Q: How does a binder grip a site where greasy helical side chains lie among polar and charged ones, beside a tail that is both acidic and aromatic? The target is an SCP2 domain-containing protein from a Candidatus Lokiarchaeota archaeon, and the binder is a nanobody.

Target sequence: MNGSQNENLIGFASLMHNQFVRPLENSEKFKERYKDVNLQLFFNITDASHSAVLILKNGIIDIEGIAQVDKDELEKARNQCDAMVETDMKTFVTMNDMSMIKTLGKIISGKLKIKGGKHLKLLQELRVLAEEEDAQDFF

Starting nanobody: QVQLVESGGGLVQPGRSLRLSCAASGYTISGKWMAWYRQAPGKQRELVASIFDPEFIYYADSVKGRFTISRDNGKNTVYLQMNSLKPEDTAVYYCNVLGRNYWGQGTQVTVSS

Predicted complex (target, then binder):
């Protein structure tokens, strides 16, 4: 684990870790399905104390937190990641329930910025798998 | 299987309080992003409040200052304290694990004279 245990795994970054890494890191379904996937997805949540990069690397999943005050690291993530979702927390928590028209309105108003949107289908698939794995581990 | 069971709804007069509970079974809520939604007749379901940990709590503008979300991980339960209730708060209230498709059946809150 090459940095997932740093002190920036708090707030939003810790939330993303719990949503994706904890249910998937020991999942054989995840390891098999994503064994050849290499992607970094930057979630820049502008009013949170920390933003997060979701890292998929050859069947391994991790979250790297970035303090919102660390402008150099945020800009590095913006330039190096394959995709970016940039928004505030209110928009982020409601994003799954938004219609196409409402989503376009947020983009036009500047409240939601997306780069590399072709990778967002993979994010939805990953979320479904994480949900499935999370539900199985109670019994 | 994940089960979320809401309780504590009812009919109350404006200005009164209610406390909703969401008991989870088949799922451990500790470390999870929990939420309350509501849906009034003929309206879209809307996020009311969410809680991840004490650092990360969100309230909709319409309830801020009146409602308080909390959790008791030992009882595997999430709460919504609703003070100074208004007729506009009338809705079915649902518990949800944010980012997951785990929903309860809902509990009705009606605020009327």
């Amino acid at each position: 684990m090459n940095g997932s245990q740093n002190e920036n795994l708090i707030g939003f970054a810790s939330l993303m870790h719990n949503q994706f890494v904890r249910p998937l890191e020991n999942s054989e379904k995840f390891k098999e399905r994503y064994k050849d996937v290499n992607l970094q997805l930057f979630f820049n949540i502008t009013d949170a104390s920390h933003s997060a990069v979701l890292i998929l690397k050859n069947g391994i999943i991790d979250i790297e937190g970035i303090a919102q005050v660390d402008k150099d690291e945020l800009e590095k993530a913006r330039n190096q990641c394959d995709a970016m979702v940039e928004t505030d927390m209110k928009t982020f928590v409601t994003m799954n329930d938004m219609s196409m028209i409402k989503t376009l309105g947020k983009i036009i108003s500047g409240k939601l910025k997306i780069k590399g949107g072709k990778h967002l289908k993979l994010l939805q698939e990953l979320r479904v798998l994480a949900e499935e794995e999370d539900a199985q581990d109670f019994f | 299987q994940v089960q979320l069971v809401e309780s504590g709804g009812g009919l109350v007069q404006p200005g009164r309080s209610l406390r909703l509970s969401c008991a989870a079974s088949g799922y451990t809520i500790s470390g999870k992003w929990m939420a309350w939604y509501r849906q009034a007749p003929g309206k879209q379901r809307e996020l009311v409040a969410s809680i991840f940990d004490p650092e990360f709590i969100y309230y909709a503008d319409s309830v801020k200052g009146r409602f308080t979300i909390s959790r008791d991980n030992g009882k595997n339960t999430v709460y919504l304290q609703m003070n100074s209730l208004k007729p506009e708060d009338t809705a079915v209230y649902y518990c949800n694990v944010l980012g997951r498709n785990y929903w309860g059946q809902g509990t009705q809150v009606t605020v009327s004279s």

A: It has to cover nonpolar surface while finding partners for the polar groups it takes out of water. All structures and binding effects here are computed, not measured. Numbering runs sequentially along each chain, without an antibody scheme, and residues are the binder's unless marked as the target's.

Q: Trp33 in CDR1 rests on target Leu15, Phe92 and Val93. Arg100 in CDR3 contacts target Gln19, Ala130 and Glu131 and forms a salt bridge with target Asp134. Is Trp33→Val/Arg100→His bad news for binding?

A: Yes, predicted binding is worse. The pose shifts, Val33 retains only target Leu15, and His100 hydrogen-bonds to target Asp134 while touching target Ala135 and Phe138. Either the smaller hydrophobic footprint or the lost salt bridge could be responsible.

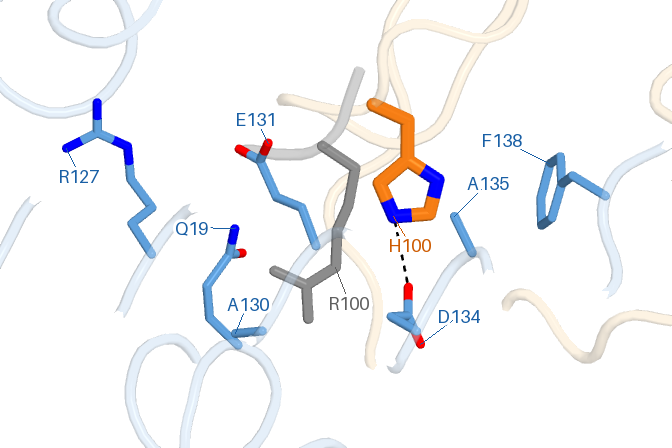
Arg100→His near target Gln19, Asp134 and Phe138, with the old side chain gray, the new one orange and target residues blue. Only one of the repeated predictions is pictured each time, with dashes for its possible hydrogen bonds; a bond that most other predictions lack is treated as absent in the text.

Q: Phe52 in CDR2 lies against target Ser14, Leu15 and Asn18. What does Phe52→Asn do to affinity?

A: It sharply reduces predicted affinity, and no reliable binding arrangement emerges. A small amide probably cannot replace the ring's broad contact with this helix.

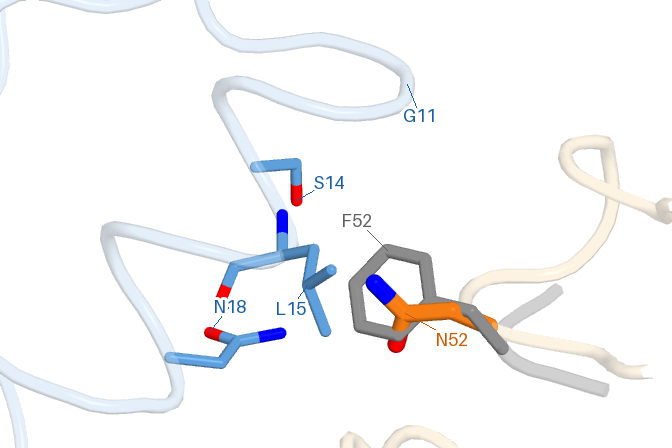
Phe52→Asn beside target Ser14, Leu15 and Asn18.

Q: Tyr27 in CDR1 hydrogen-bonds to target Asp134, and the backbone of Leu98 in CDR3 to target Gln19. Would the nanobody bind better or worse after Tyr27→His/Leu98→Phe?

A: Neither; it is expected to be similar, so the starting sequence remains the working design. His27, Val2 and Lys32 meet target Phe138, and Phe98 meets target Val93. The added packing may offset the lost hydrogen bonds.

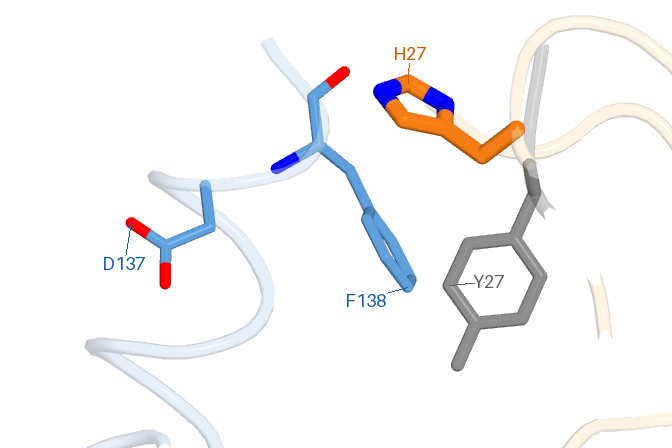
Tyr27→His near target Asp137 and Phe138, with the old binder superimposed on the new pose.

Q: In CDR3, Asn101 and Tyr102 hydrogen-bond with target Glu131, and the tyrosine also touches target Ala135. Is binding enhanced by Asn101→Glu/Tyr102→Asp?

A: No, modelled binding is greatly diminished, and the nanobody cannot be placed with confidence. The new carboxylates would lie near target Glu131 and Asp134, so repulsion is plausible, though neither mutation is isolated.

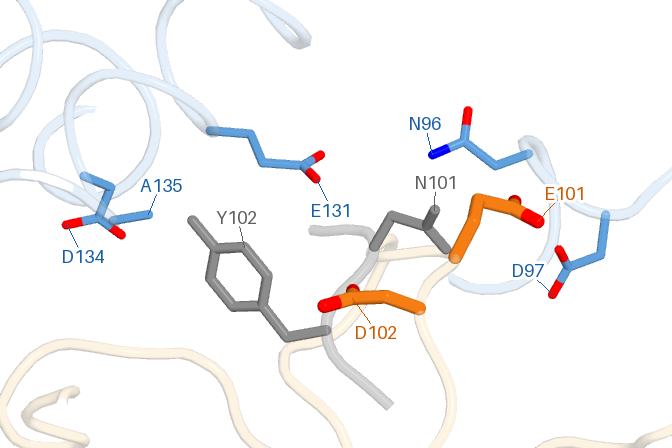
Asn101→Glu/Tyr102→Asp superimposed on the earlier pose, near target Asp97, Glu131 and Asp134.

Q: Phe56 in CDR2 sits against target Phe12, Leu15 and Met89. How does Phe56→Leu alter the interaction?

A: The predicted interaction is enhanced, and Leu56 enters the working design. It keeps target Leu15 and Met89 and exchanges target Phe12 for Gly11. A smaller, branched hydrocarbon may fit this nonpolar patch more comfortably than a flat ring.

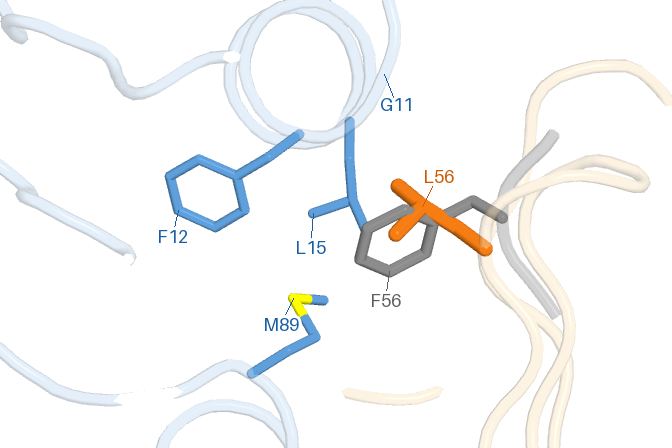
Phe56→Leu among target Gly11, Phe12, Leu15 and Met89.

Q: Tyr58 in CDR2 now lies across target Lys90, Val93 and Thr94. Is Tyr58→Trp predicted to be the better binder?

A: No, predicted far worse. Tryptophan touches the same residues, but Tyr37 loses its hydrogen bond to target Asp97 and Trp33 loses target Gln19. The bulkier ring may disturb the surrounding fit, despite gains elsewhere such as a salt bridge from Lys32 to target Asp137.

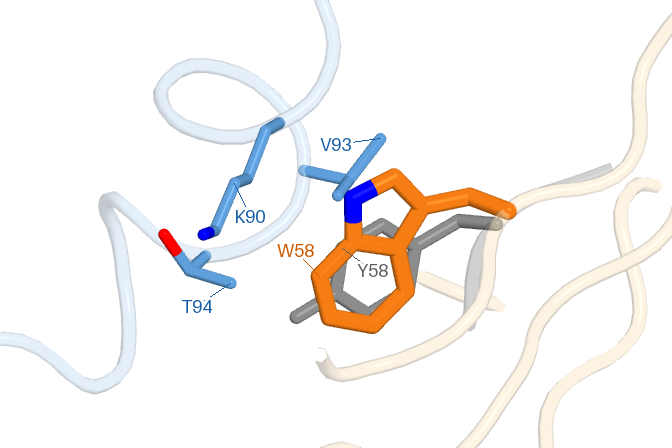
Tyr58→Trp against target Lys90, Val93 and Thr94.

Q: With Tyr58 on that same patch and the backbone of Asn101 bonded to target Glu131, is Tyr58→Thr/Asn101→Tyr bad news?

A: Yes, very bad news for predicted binding. Thr58 contacts only target Met89, Tyr101 touches target Glu131 without the hydrogen bond, and Tyr27, Phe52 and Arg100 each lose some packing. Removing the ring at 58 may contribute, but this step cannot separate the mutations.

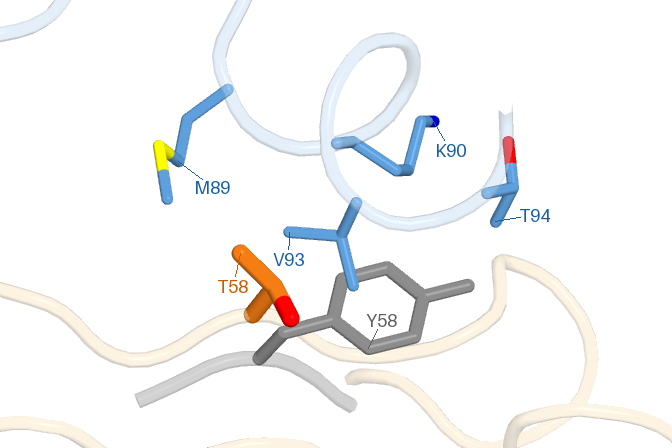
Tyr58→Thr near target Met89, Lys90, Val93 and Thr94.

Q: What does Tyr58→Ser alone do to affinity, replacing the ring over target Lys90, Val93 and Thr94?

A: It greatly reduces computed affinity. Serine just grazes target Val93, and Tyr27, Trp33 and Tyr37 lose packing too. The tyrosine probably supplies both local coverage and support for the wider interface.

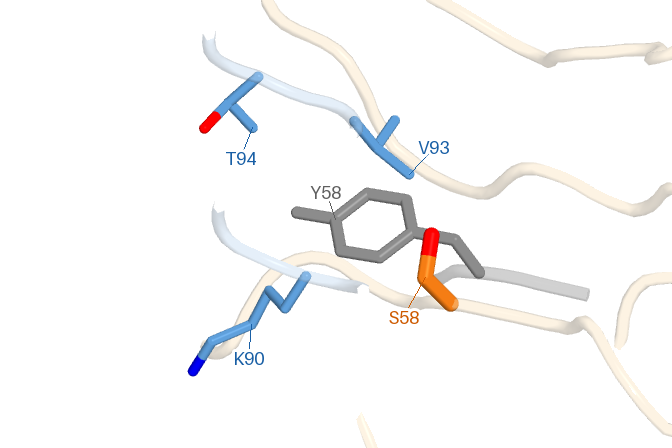
Tyr58→Ser beside target Lys90, Val93 and Thr94.

Q: Arg100 hydrogen-bonds to the backbone of target Gln19, runs along target Ala130 and Glu131, and pairs with target Asp134. Is binding better or worse after Arg100→Gln?

A: Far worse, the prediction suggests, with no dependable pose. Glutamine can donate hydrogen bonds but is shorter and neutral, so arginine's reach and charge both seem relevant.

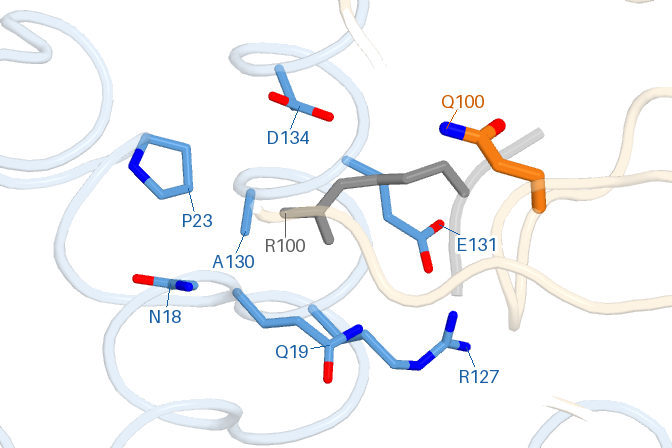
Arg100→Gln near target Gln19, Ala130, Glu131 and Asp134.

Q: In CDR1, the backbone of Gly31 hydrogen-bonds to target Asn18, while Lys32 only brushes target Asp134. Does Gly31→Met/Lys32→Asn enhance binding?

A: No, predicted binding is diminished. Met31 keeps the backbone bond and Asn32 gains a hydrogen bond to target Arg22, but Tyr27, Trp33 and Leu56 lose packing against target Asp134, Gln19 and Leu15, respectively. Those losses may outweigh the polar gains.

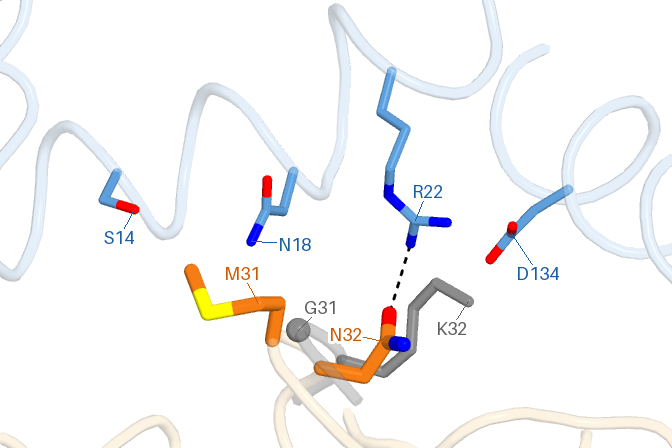
Gly31→Met/Lys32→Asn near target Asn18, Arg22 and Asp134.

Q: Thr28 in CDR1 has no persistent partner, and Leu98 bonds to target Gln19 through its backbone. How does Thr28→Asn/Leu98→Lys alter the interaction?

A: The modelled interaction is enhanced, and both mutations are carried forward. Lys98 keeps the backbone bond, lies against target Val93, hydrogen-bonds to that residue's backbone and forms a salt bridge with target Asp97. Asn28 reaches target Phe138, while Gly31 loses its bond to target Asn18. Lysine's hydrocarbon stem and charged tip seem suited to a greasy patch bordered by an acid, though either mutation could drive the gain.

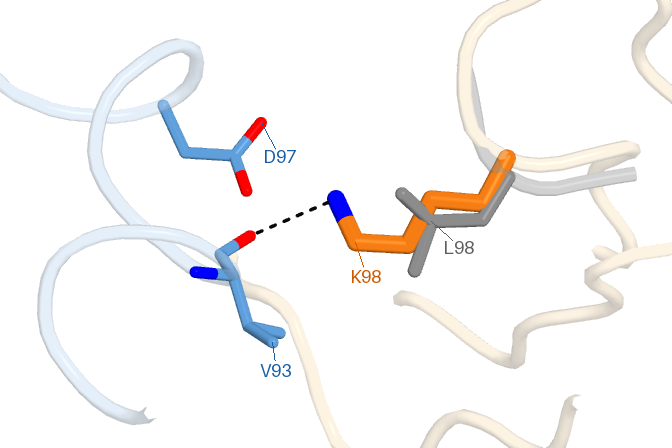
Leu98→Lys beside target Val93 and Asp97.

Q: Trp33 now spans target Leu15, Gln19, Phe92 and Val93. Is Trp33→Met predicted to bind better?

A: No, predicted much worse. Methionine holds only target Leu15 and Val93, and Phe52 loses target Asn18, although Gly31 regains its bond there. Hydrophobicity alone appears insufficient without the broad, rigid indole.

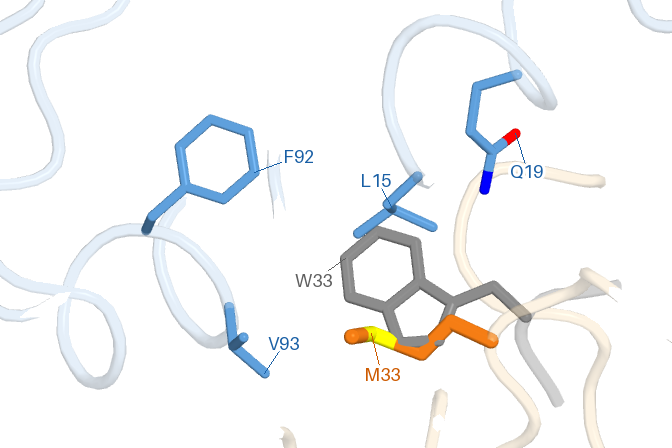
Trp33→Met among target Leu15, Gln19, Phe92 and Val93.

Q: Phe52 still covers target Ser14, Leu15 and Asn18 in the working design. Is Phe52→Gln bad news?

A: Yes, binding is expected to weaken. Gln52 touches target Leu15 and hydrogen-bonds to its backbone, but gives up the other neighbours. The new bond probably does not repay the lost ring contact.

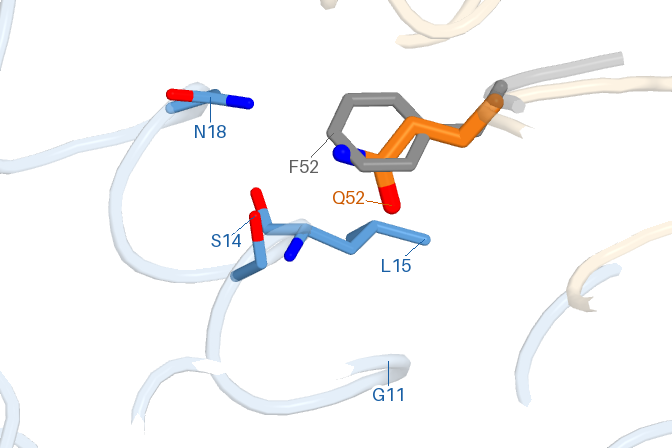
Phe52→Gln beside target Ser14, Leu15 and Asn18.

Q: Gly26 in CDR1 makes only glancing contact with target Phe138 and Phe139. What does Gly26→Ile do to affinity?

A: It raises predicted affinity and joins the working design. Ile26 nestles against target Phe138, and backbone-to-backbone hydrogen bonds link Ile26 to target Phe139 and Asn28 to target Asp137. Lys32 gains a salt bridge with target Asp134, while Leu47 leaves target Val93. The added hydrophobic side chain may hold the target's tail where the backbones can pair.

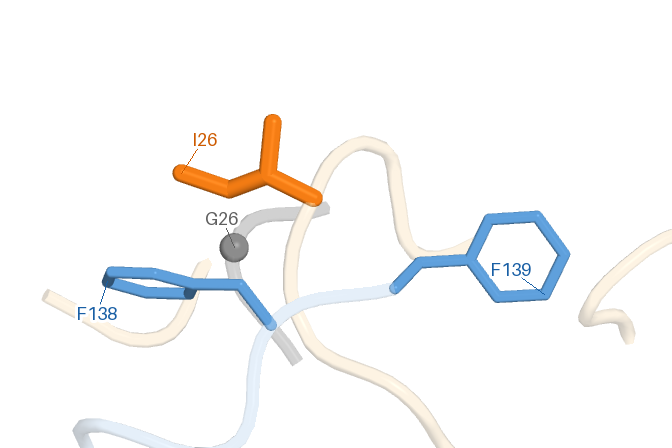
Gly26→Ile beside target Phe138 and Phe139.

Q: Neighbouring Tyr27 leans on target Asp134 and hydrogen-bonds to it. Would binding be better or worse after Tyr27→Ser?

A: Much worse, by prediction. Ser27 touches target Phe138 instead, and Ile26 loses both its packing and its backbone bond to the tail. Tyr102 picks up target Asp134, apparently without compensating. The ring at 27 may help position CDR1.

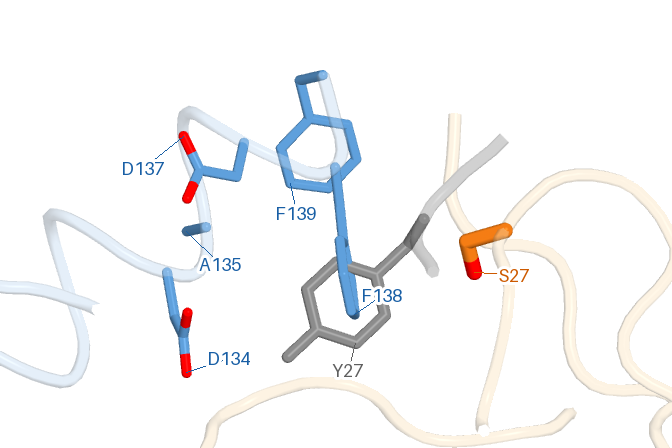
Tyr27→Ser near target Asp134, Phe138 and Phe139.

Q: With Phe52 on target Ser14, Leu15 and Asn18, and Arg100 bridging target Gln19 and Asp134, is Phe52→Tyr/Arg100→Leu predicted to be the better binder?

A: No, predicted far worse. Tyr52 adds hydrogen bonds to target Ser14 and Asn18, but Leu100 touches only target Ala135, and Tyr27 loses target Asp134. Given Arg100→Gln, losing arginine is the likelier cause, and the effect of Tyr52 alone remains unknown.

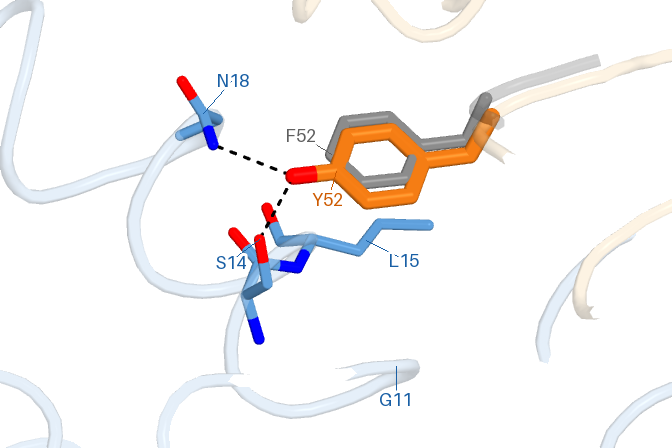
Phe52→Tyr beside target Ser14, Leu15 and Asn18.

Q: Which design comes out best overall?

A: The one carrying Gly26→Ile/Thr28→Asn/Phe56→Leu/Leu98→Lys. It is predicted to bind far better than the start, with a confidently modelled interface.

Final nanobody: QVQLVESGGGLVQPGRSLRLSCAASIYNISGKWMAWYRQAPGKQRELVASIFDPELIYYADSVKGRFTISRDNGKNTVYLQMNSLKPEDTAVYYCNVKGRNYWGQGTQVTVSS

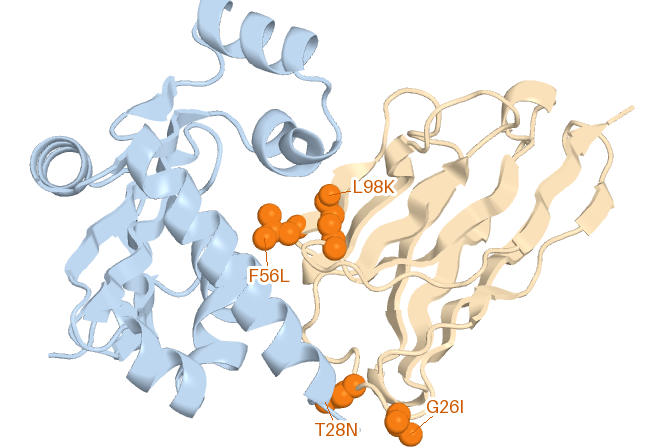
The whole final complex, with the target pale blue, the binder pale orange and side chains that differ from the start as orange spheres.

Q: What does this target want from a binder?

A: On the helical face, the predictions favor well-fitted rings: Trp33 over target Leu15, Phe92 and Val93, Phe52 along target Ser14, Leu15 and Asn18, and Tyr58 on target Val93 and Thr94. At 56 they prefer the smaller leucine.

Near the acids, they favor long, positive side chains, with Arg100 at target Asp134 and Lys98, supported only together with Asn28, at target Asp97. Toward the tail, they favor Tyr27 bonded to target Asp134 and hydrophobic Ile26 against target Phe138, alongside backbone pairing.

They argue against shrinking the rings at 33, 52 and 58, enlarging 58 to tryptophan, putting serine at 27, neutralizing 100, or making 101 and 102 acidic together. Here, a new hydrogen bond often fails to rescue predicted binding when established packing is lost.